Scientist: A phenylalanine on one of the target's helices lies among several side chains of our minibinder. The target is a GntR family transcriptional regulator from Bacillota.

Target sequence: MEEQRVGSFRFLIDFSQPLYEQILNQVRSSIAKGEIEMGSKMPSVRDLAQELRMNPNTVMRAYQELERDGLTEKRRGLGTYVTSSSERIASFREQLAMTYIDQFLGQMSSLGLSWEDVQQYIRNRQDGDHEEGGEKA

Starting binder: GEDEIKELIKSLESLREFVESEYEYAKENGGSPKKIKVYEGIIGTLTLLIDFLKDALKNGKKLSPEQLDIVKDIIDAIDDFLALVMALQ

The predicted pose of the binder on its target:
Amino acid sequence: MEEQRVGSFRFLIDFSQPLYEQILNQVRSSIAKGEIEMGSKMPSVRDLAQELRMNPNTVMRAYQELERDGLTEKRRGLGTYVTSSSERIASFREQLAMTYIDQFLGQMSSLGLSWEDVQQYIRNRQDGDHEEGGEKA
Amino acid sequence: GEDEIKELIKSLESLREFVESEYEYAKENGGSPKKIKVYEGIIGTLTLLIDFLKDALKNGKKLSPEQLDIVKDIIDAIDDFLALVMALQ
């Protein structure tokens, strides 16, 4: 993993793994987390490809998918910009959070660890706190 | 092997400690009830996973490479989800 900076964007790139998904997912995450301001200008395809040592077509594909997400938009003659719509970012953030929840709960289940087991741990912690705080009182 | 399971437990324990700190801060500083409930859920999930791995070590169980990868993927997904939760008001 190597840290790469391009303008205000920071990337952690593992060059032994597919680069398209890393770029796409890290930009998605940075925008969803608010680490990149709304309305910010994206680096040009050429600049990003050069700094990250990537094929320009790969960067272009990632930018196209960001536009399909609603996270970026082209401005004629000026380049690509992060959307100024807080609604679009909030909608994508919610969508991404649901994806992560489905992922870890589904994978917990494949290990035999159910949501009911998680809830039991939460109940036990609450009961233990209750008993410690109120048992003798 | 056993070393890999121990490293995963260390990672999970560190993450749980961090989330517990965020949970207590939120409780003391007027954090939203929804955010507090999410932190509780994450803490419970991490605790269950830690106990699963510790039980495997104690009983000399070998986890398959697939099971170890699943644990790593769970950690990554929880990290990503946590980062989004922390970005919320």

Colleague: That is the target's Phe104, in a largely hydrophobic stretch from Leu96 to Leu113, which the binder meets with its second and third helices. Every structure and binding outcome here is computed, with no measurement behind it.

Scientist: Take the starting binder as the baseline. What's your best estimate for a mutant with Asp80 to Lys and Leu88 to Met: stronger, weaker or unchanged binding?

Colleague: Stronger, by this estimate. Lys80 rests against the target's Tyr100 as the aspartate does, and Met88, like the leucine, only grazes the target's Arg93. Lysine's longer hydrocarbon stem may suit the ring, but neither replacement can be credited alone. This mutant becomes the baseline.

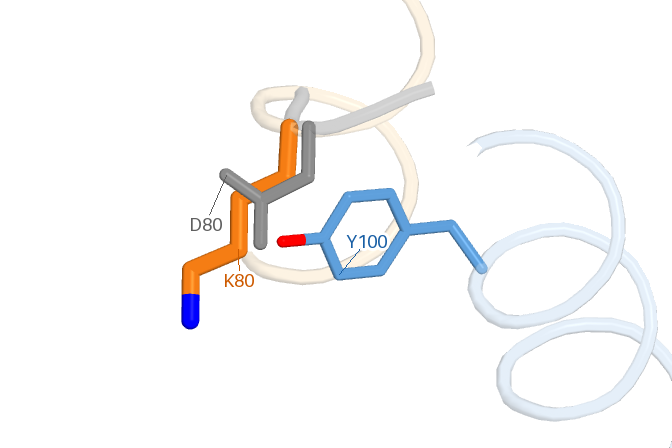
Asp80 to Lys beside the target's Tyr100, with the old side chain gray, the new one orange and target residues blue. These views use one predicted model apiece and draw its polar contacts as dashes; the text counts only contacts that most of the models share.

Scientist: Is Leu84 to Val tolerated without loss of affinity?

Colleague: No, predicted affinity falls sharply. Leu84 nestles among the target's Ala32, Arg93, Leu96, Ala97 and Tyr100. The shorter valine keeps the others but loses Ala32, so reach may matter, at least in this baseline.

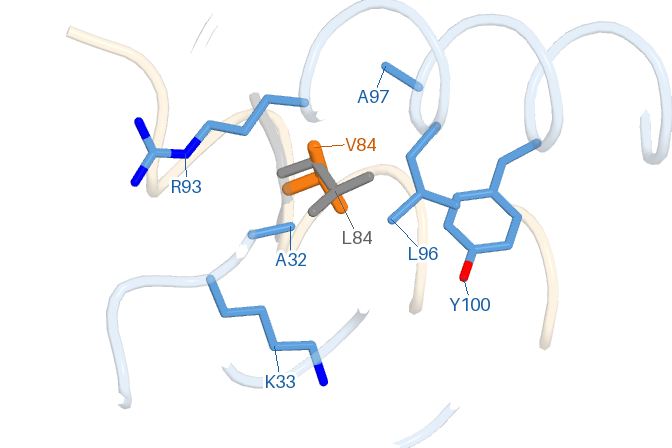
Leu84 to Val among the target's Ala32, Arg93, Leu96 and Tyr100.

Scientist: What's the binding outcome of Ile74 to Leu?

Colleague: A large predicted reduction. Leucine keeps isoleucine's contacts with the target's Gln107 and Met108 and adds Phe104, while the binder's Leu49 loses Met108. Perhaps the altered shape disturbs neighboring packing; an added contact is no guarantee of a better fit.

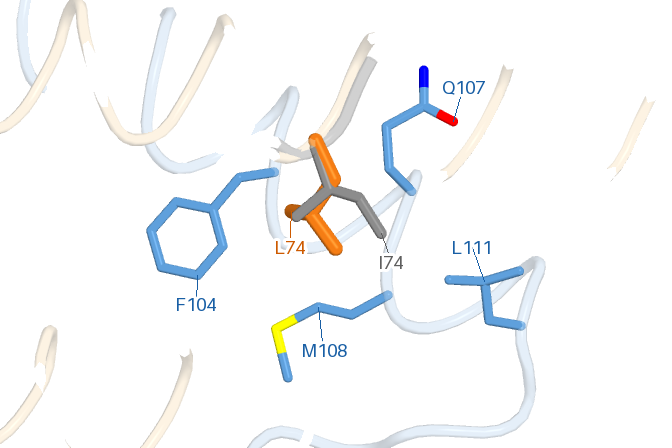
Ile74 to Leu near the target's Phe104, Gln107 and Met108.

Scientist: Do Lys37 to Ser and Val71 to Phe together strengthen, weaken or preserve binding?

Colleague: They weaken it greatly, by this estimate. Position 37 has no stable target contact either way. Phe71 presses on the target's Leu111, which valine only brushes, and the binder's Phe52 loses that same leucine. The rings may compete, though the serine could also contribute.

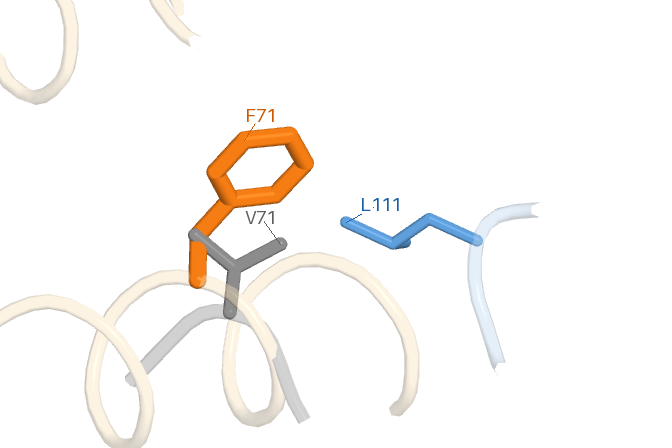
Val71 to Phe beside the target's Leu111.

Scientist: Is Gln67 to Tyr tolerated?

Colleague: No, much of the predicted affinity is lost. Gln67 lies against the target's Leu111, and with tyrosine the binder has no reliable placement. A rigid ring may not fit where a flexible glutamine does.

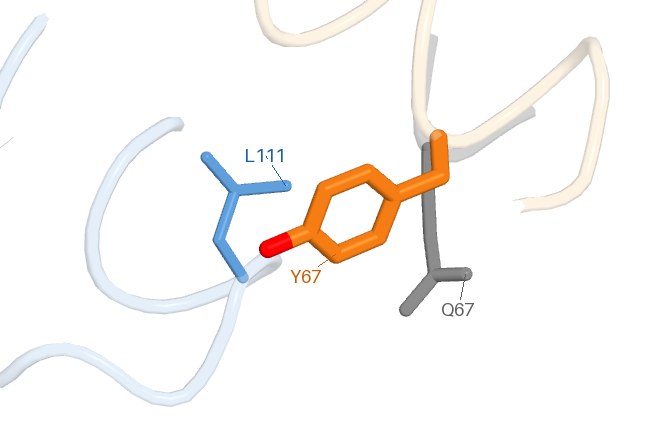
Gln67 to Tyr beside the target's Leu111.

Scientist: What comes of Thr45 to Phe?

Colleague: A steep reduction in computed binding. The small threonine tucks against the target's Phe104 and Met108, whereas the mutant's binding arrangement is uncertain. I suspect there is too little room for a ring.

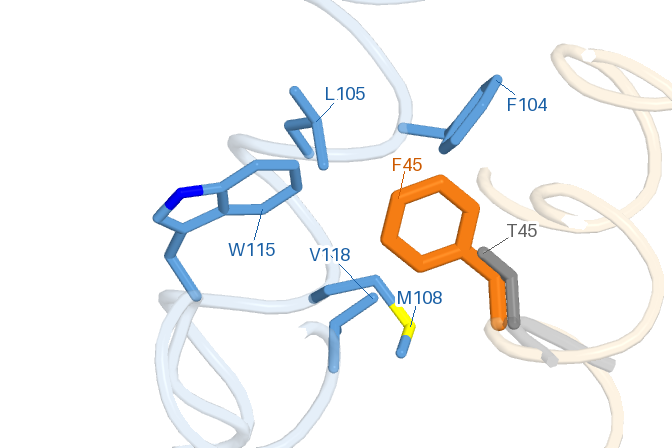
Thr45 to Phe near the target's Phe104, Met108 and Trp115.

Scientist: What's your estimate for Glu20 to Leu with Ile70 to Tyr?

Colleague: Much weaker predicted binding. Leu20 gives up glutamate's faint contact with the target's Arg125. Tyr70 keeps isoleucine's partners, Gln107 and Leu111, and adds Ser110, while the binder's Leu49 loses Met108. Either the lost charge or the added bulk could be responsible.

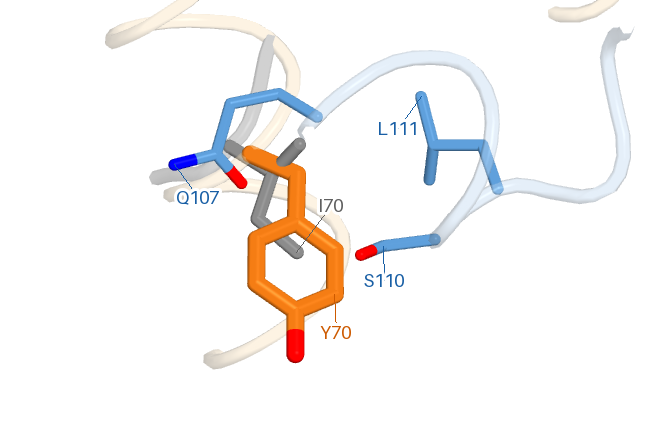
Ile70 to Tyr beside the target's Gln107, Ser110 and Leu111.

Scientist: Can the binder tolerate Ile70 to Gln with Leu84 to Asp?

Colleague: No, modelled affinity drops heavily, and no dependable complex emerges. Ile70 covers the target's Leu111, and Leu84 fits against Leu96 and Ala97. Polar groups probably suit these greasy surfaces poorly, though the two effects can't be separated.

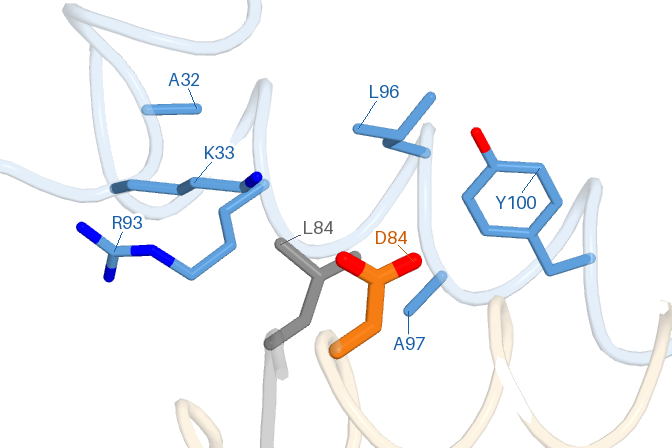
Leu84 to Asp among the target's Ala32, Arg93, Leu96 and Tyr100.

Scientist: What's the outcome of Ile78 to Asp with Lys80 to Tyr?

Colleague: A large predicted reduction, with the binder's position left in doubt. In the baseline, Ile78 touches the target's Phe104 and Lys80 touches Tyr100. Burying a carboxylate beside Phe104 would be costly, but the new tyrosine may share the blame.

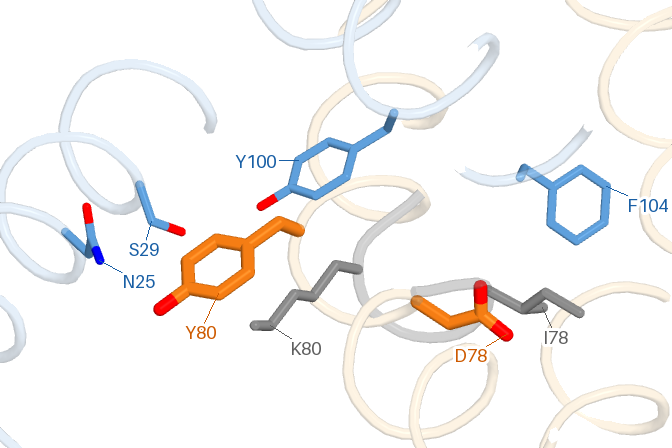
Lys80 to Tyr and Ile78 to Asp near the target's Tyr100 and Phe104.

Scientist: Does Phe81 to Leu strengthen, weaken or preserve binding?

Colleague: Preserves it, by this estimate. Leucine meets the target's Ala97, Ile101 and Phe104 just as phenylalanine does, so the spot seems to need a hydrophobic group without requiring a ring. The baseline keeps Phe81.

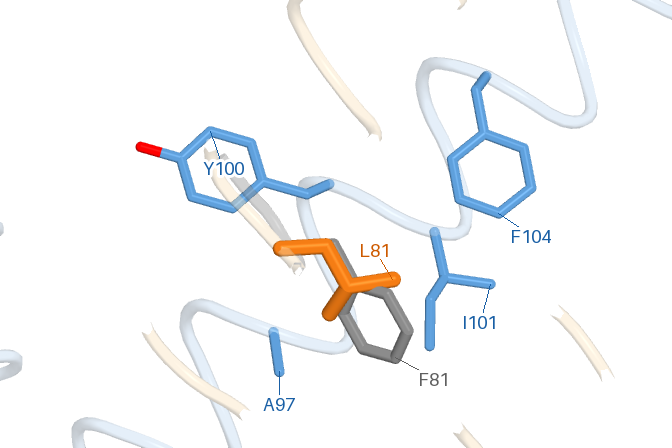
Phe81 to Leu against the target's Ala97, Ile101 and Phe104.

Scientist: Is Leu48 to Gln tolerated?

Colleague: No, the predicted loss is severe. Leu48 sits against the target's Leu113, Asp117 and Val118, and the mutant finds no convincing fit. Glutamine is similar in size, but its amide probably sheds water there without finding good hydrogen bonds.

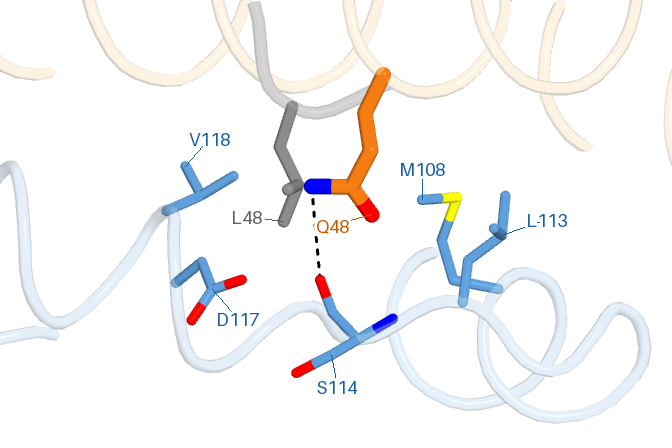
Leu48 to Gln near the target's Leu113, Asp117 and Val118.

Scientist: What's the binding outcome of Ala77 to Thr?

Colleague: A predicted improvement. Alanine touches only the target's Phe104. Threonine keeps that, reaches Tyr100 and Gln103, and hydrogen bonds to Gln103 and Gln107. Having both a methyl and a hydroxyl seems to suit this border between aromatic rings and amides. Thr77 joins the baseline.

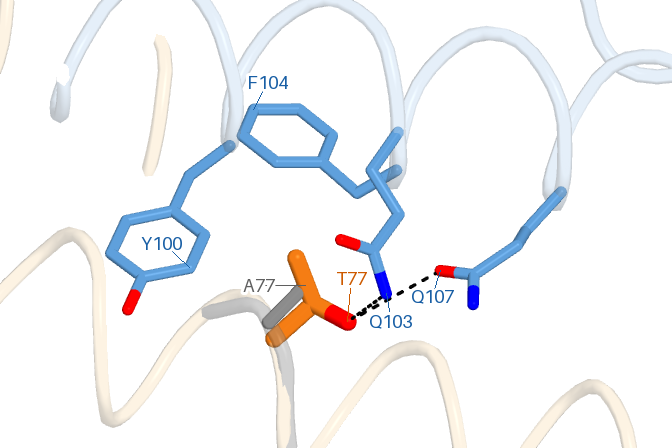
Ala77 to Thr among the target's Tyr100, Gln103, Phe104 and Gln107.

Scientist: How would you estimate Phe52 to Leu with Ile74 to Phe?

Colleague: Binding weakens, by this estimate. Leu52 keeps the target's Leu113 but lets go of Leu111, and Phe74 trades Met108 for Phe104. The binder's Thr77 also loses its hydrogen bond to Gln103. Either replacement might unsettle the packing.

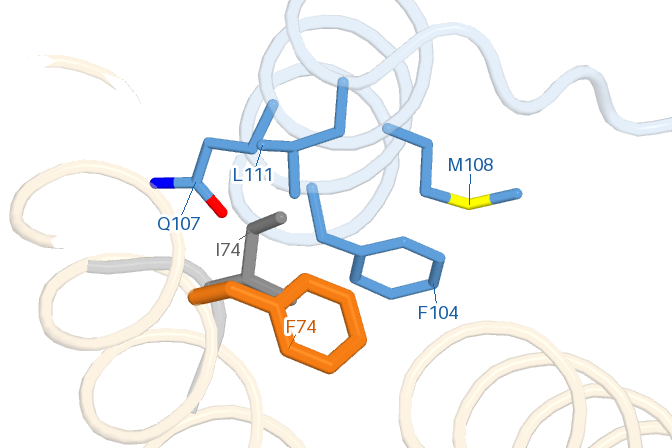
Ile74 to Phe near the target's Phe104, Gln107 and Met108.

Scientist: Is Leu84 to Tyr tolerated?

Colleague: No, computed affinity is far lower. Tyrosine keeps the target's Ala32, Leu96 and Tyr100, but loses Arg93 and Ala97 and reaches Ser29 instead. It looks too long to settle where leucine sits.

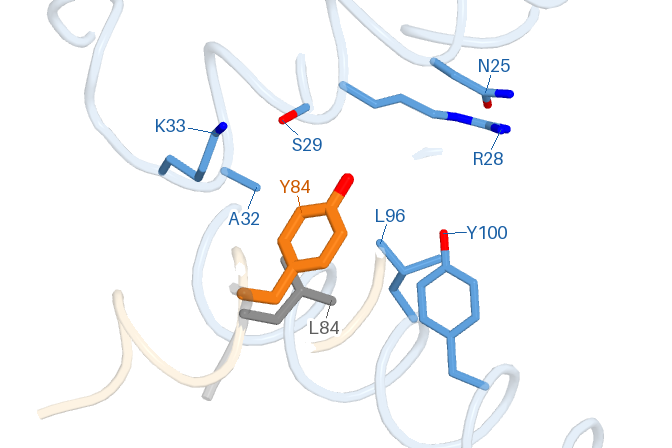
Leu84 to Tyr near the target's Ser29, Ala32, Leu96 and Tyr100.

Scientist: What comes of Lys6 to Pro with Leu49 to Arg?

Colleague: A large predicted reduction, without a trustworthy docked structure. Lys6 has no lasting target contact, but proline could disrupt the binder's first helix. Leu49 skims the target's Leu111 and Leu113, an unpromising place for a charge. Either could explain it.

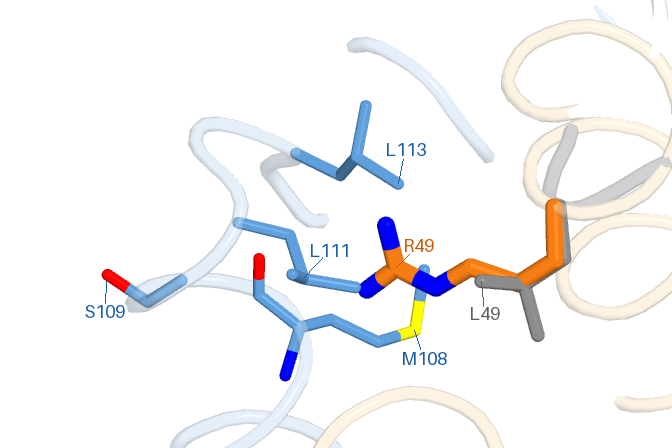
Leu49 to Arg, overlaid on the baseline's pose, near the target's Met108, Leu111 and Leu113.

Scientist: Do Asp51 to Glu and Lys80 to Tyr strengthen, weaken or preserve binding?

Colleague: They weaken it substantially, by this estimate. Asp51 hydrogen bonds to the target's Tyr121, despite the like charge of Glu131 nearby, while the longer glutamate holds no steady contact. Tyr80 still meets the target's Tyr100. The lost bond is a plausible cause, but Tyr80 isn't cleared.

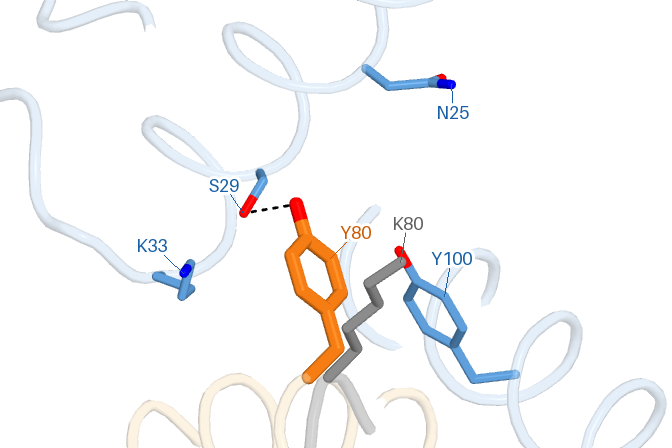
Lys80 to Tyr near the target's Lys33 and Tyr100.

Scientist: Is Thr47 to Ser with Leu84 to Val tolerated?

Colleague: Yes, with predicted affinity about unchanged. Serine keeps threonine's contact with the target's Tyr121. Valine loses Ala32 and Ala97, while the binder's Glu24 gains a salt bridge to Arg125 and Met88 settles against Arg93. Those gains might compensate, or Ser47 or Thr77 might soften valine's earlier penalty. Its cost appears to depend on context, and the baseline stays.

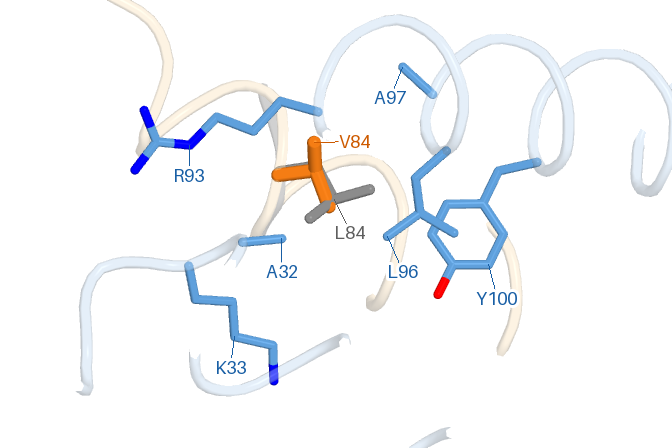
Leu84 to Val near the target's Arg93, Leu96 and Tyr100.

Scientist: What's the binding outcome of Gly41 to Ile with Phe81 to Leu?

Colleague: A predicted improvement. Glycine hardly reaches the target, whereas Ile41 contacts its Ile101, Phe104 and Trp115. Leu81 keeps phenylalanine's partners. The binder's Val38 and Glu40 gain Ile101 and Ile122, respectively, though Thr77 loses its bond to Gln107. Since Leu81 alone is neutral in an earlier baseline, I infer that Ile41 helps by filling a hydrophobic gap, possibly with room freed by Leu81. Both enter the baseline.

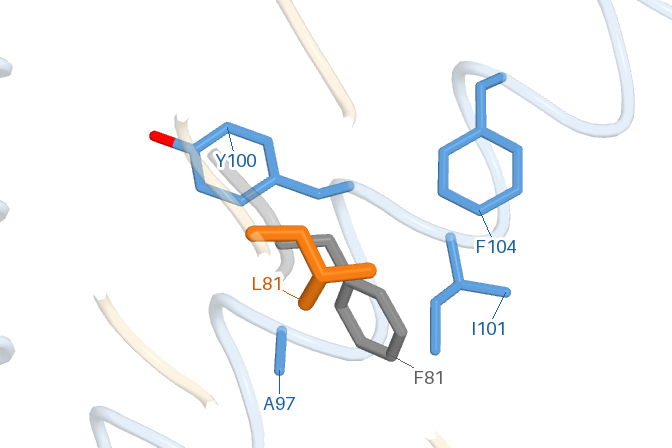
Phe81 to Leu against the target's Ala97, Tyr100, Ile101 and Phe104.

Scientist: And your estimate for Phe52 to Tyr?

Colleague: Predicted binding is preserved. Either ring lies on the target's Leu111 and Leu113, and the hydroxyl brings no apparent benefit. The baseline keeps Phe52.

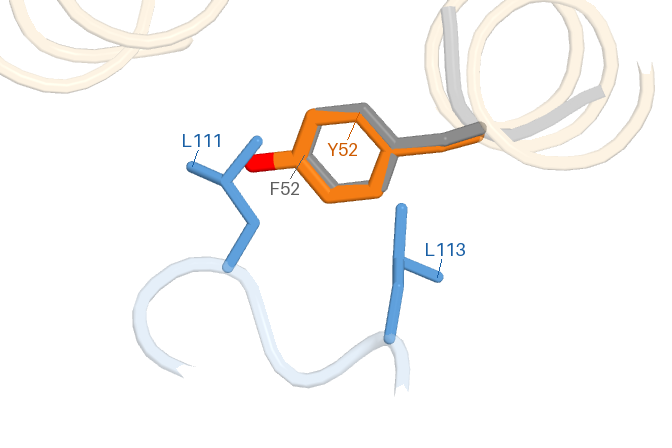
Phe52 to Tyr against the target's Leu111 and Leu113.

Scientist: Which design comes out best overall?

Colleague: The one carrying Gly41 to Ile, Ala77 to Thr, Asp80 to Lys, Phe81 to Leu and Leu88 to Met. It is predicted to bind far better than the start, with a confidently modelled interface.

Its sequence is: GEDEIKELIKSLESLREFVESEYEYAKENGGSPKKIKVYEIIIGTLTLLIDFLKDALKNGKKLSPEQLDIVKDIIDTIDKLLALVMAMQ

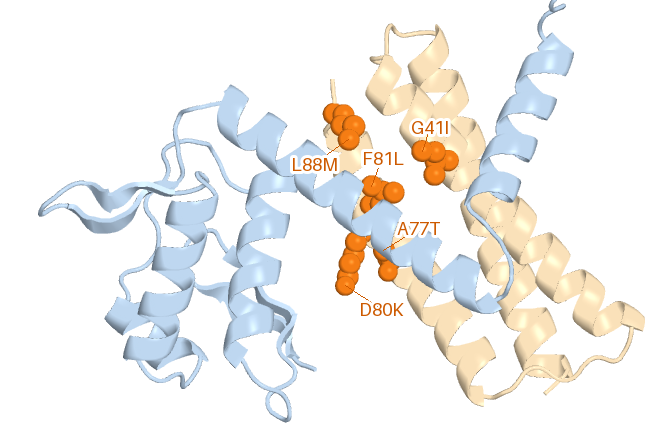
The final complex, with the target pale blue, the binder pale orange and side chains that differ from the start as orange spheres.

Scientist: So what does this target want from a binder?

Colleague: The predictions favor closely fitted packing around its Phe104 and Met108, supplied by the binder's Ile41, a small Thr45, Leu48, Ile74, Ile78 and leucine or phenylalanine at 81. At one end, Leu84 is the safest fit against the target's Ala32 and Leu96. At the other, phenylalanine or tyrosine at 52 covers its Leu111 and Leu113, helped by Gln67 and Ile70. Along the edge, they favor Thr77 hydrogen bonding to the target's Gln103, and designs retaining Lys80 and Asp51.

They argue against rings at binder positions 45, 67 and 84, and against leucine at 74 or glutamine at 48. More tentatively, since those mutants carry paired replacements, avoid charges at 49, 78 and 84 and rings at 70, 71, 74 and 80. Added bulk seems to pay only where there is space to fill.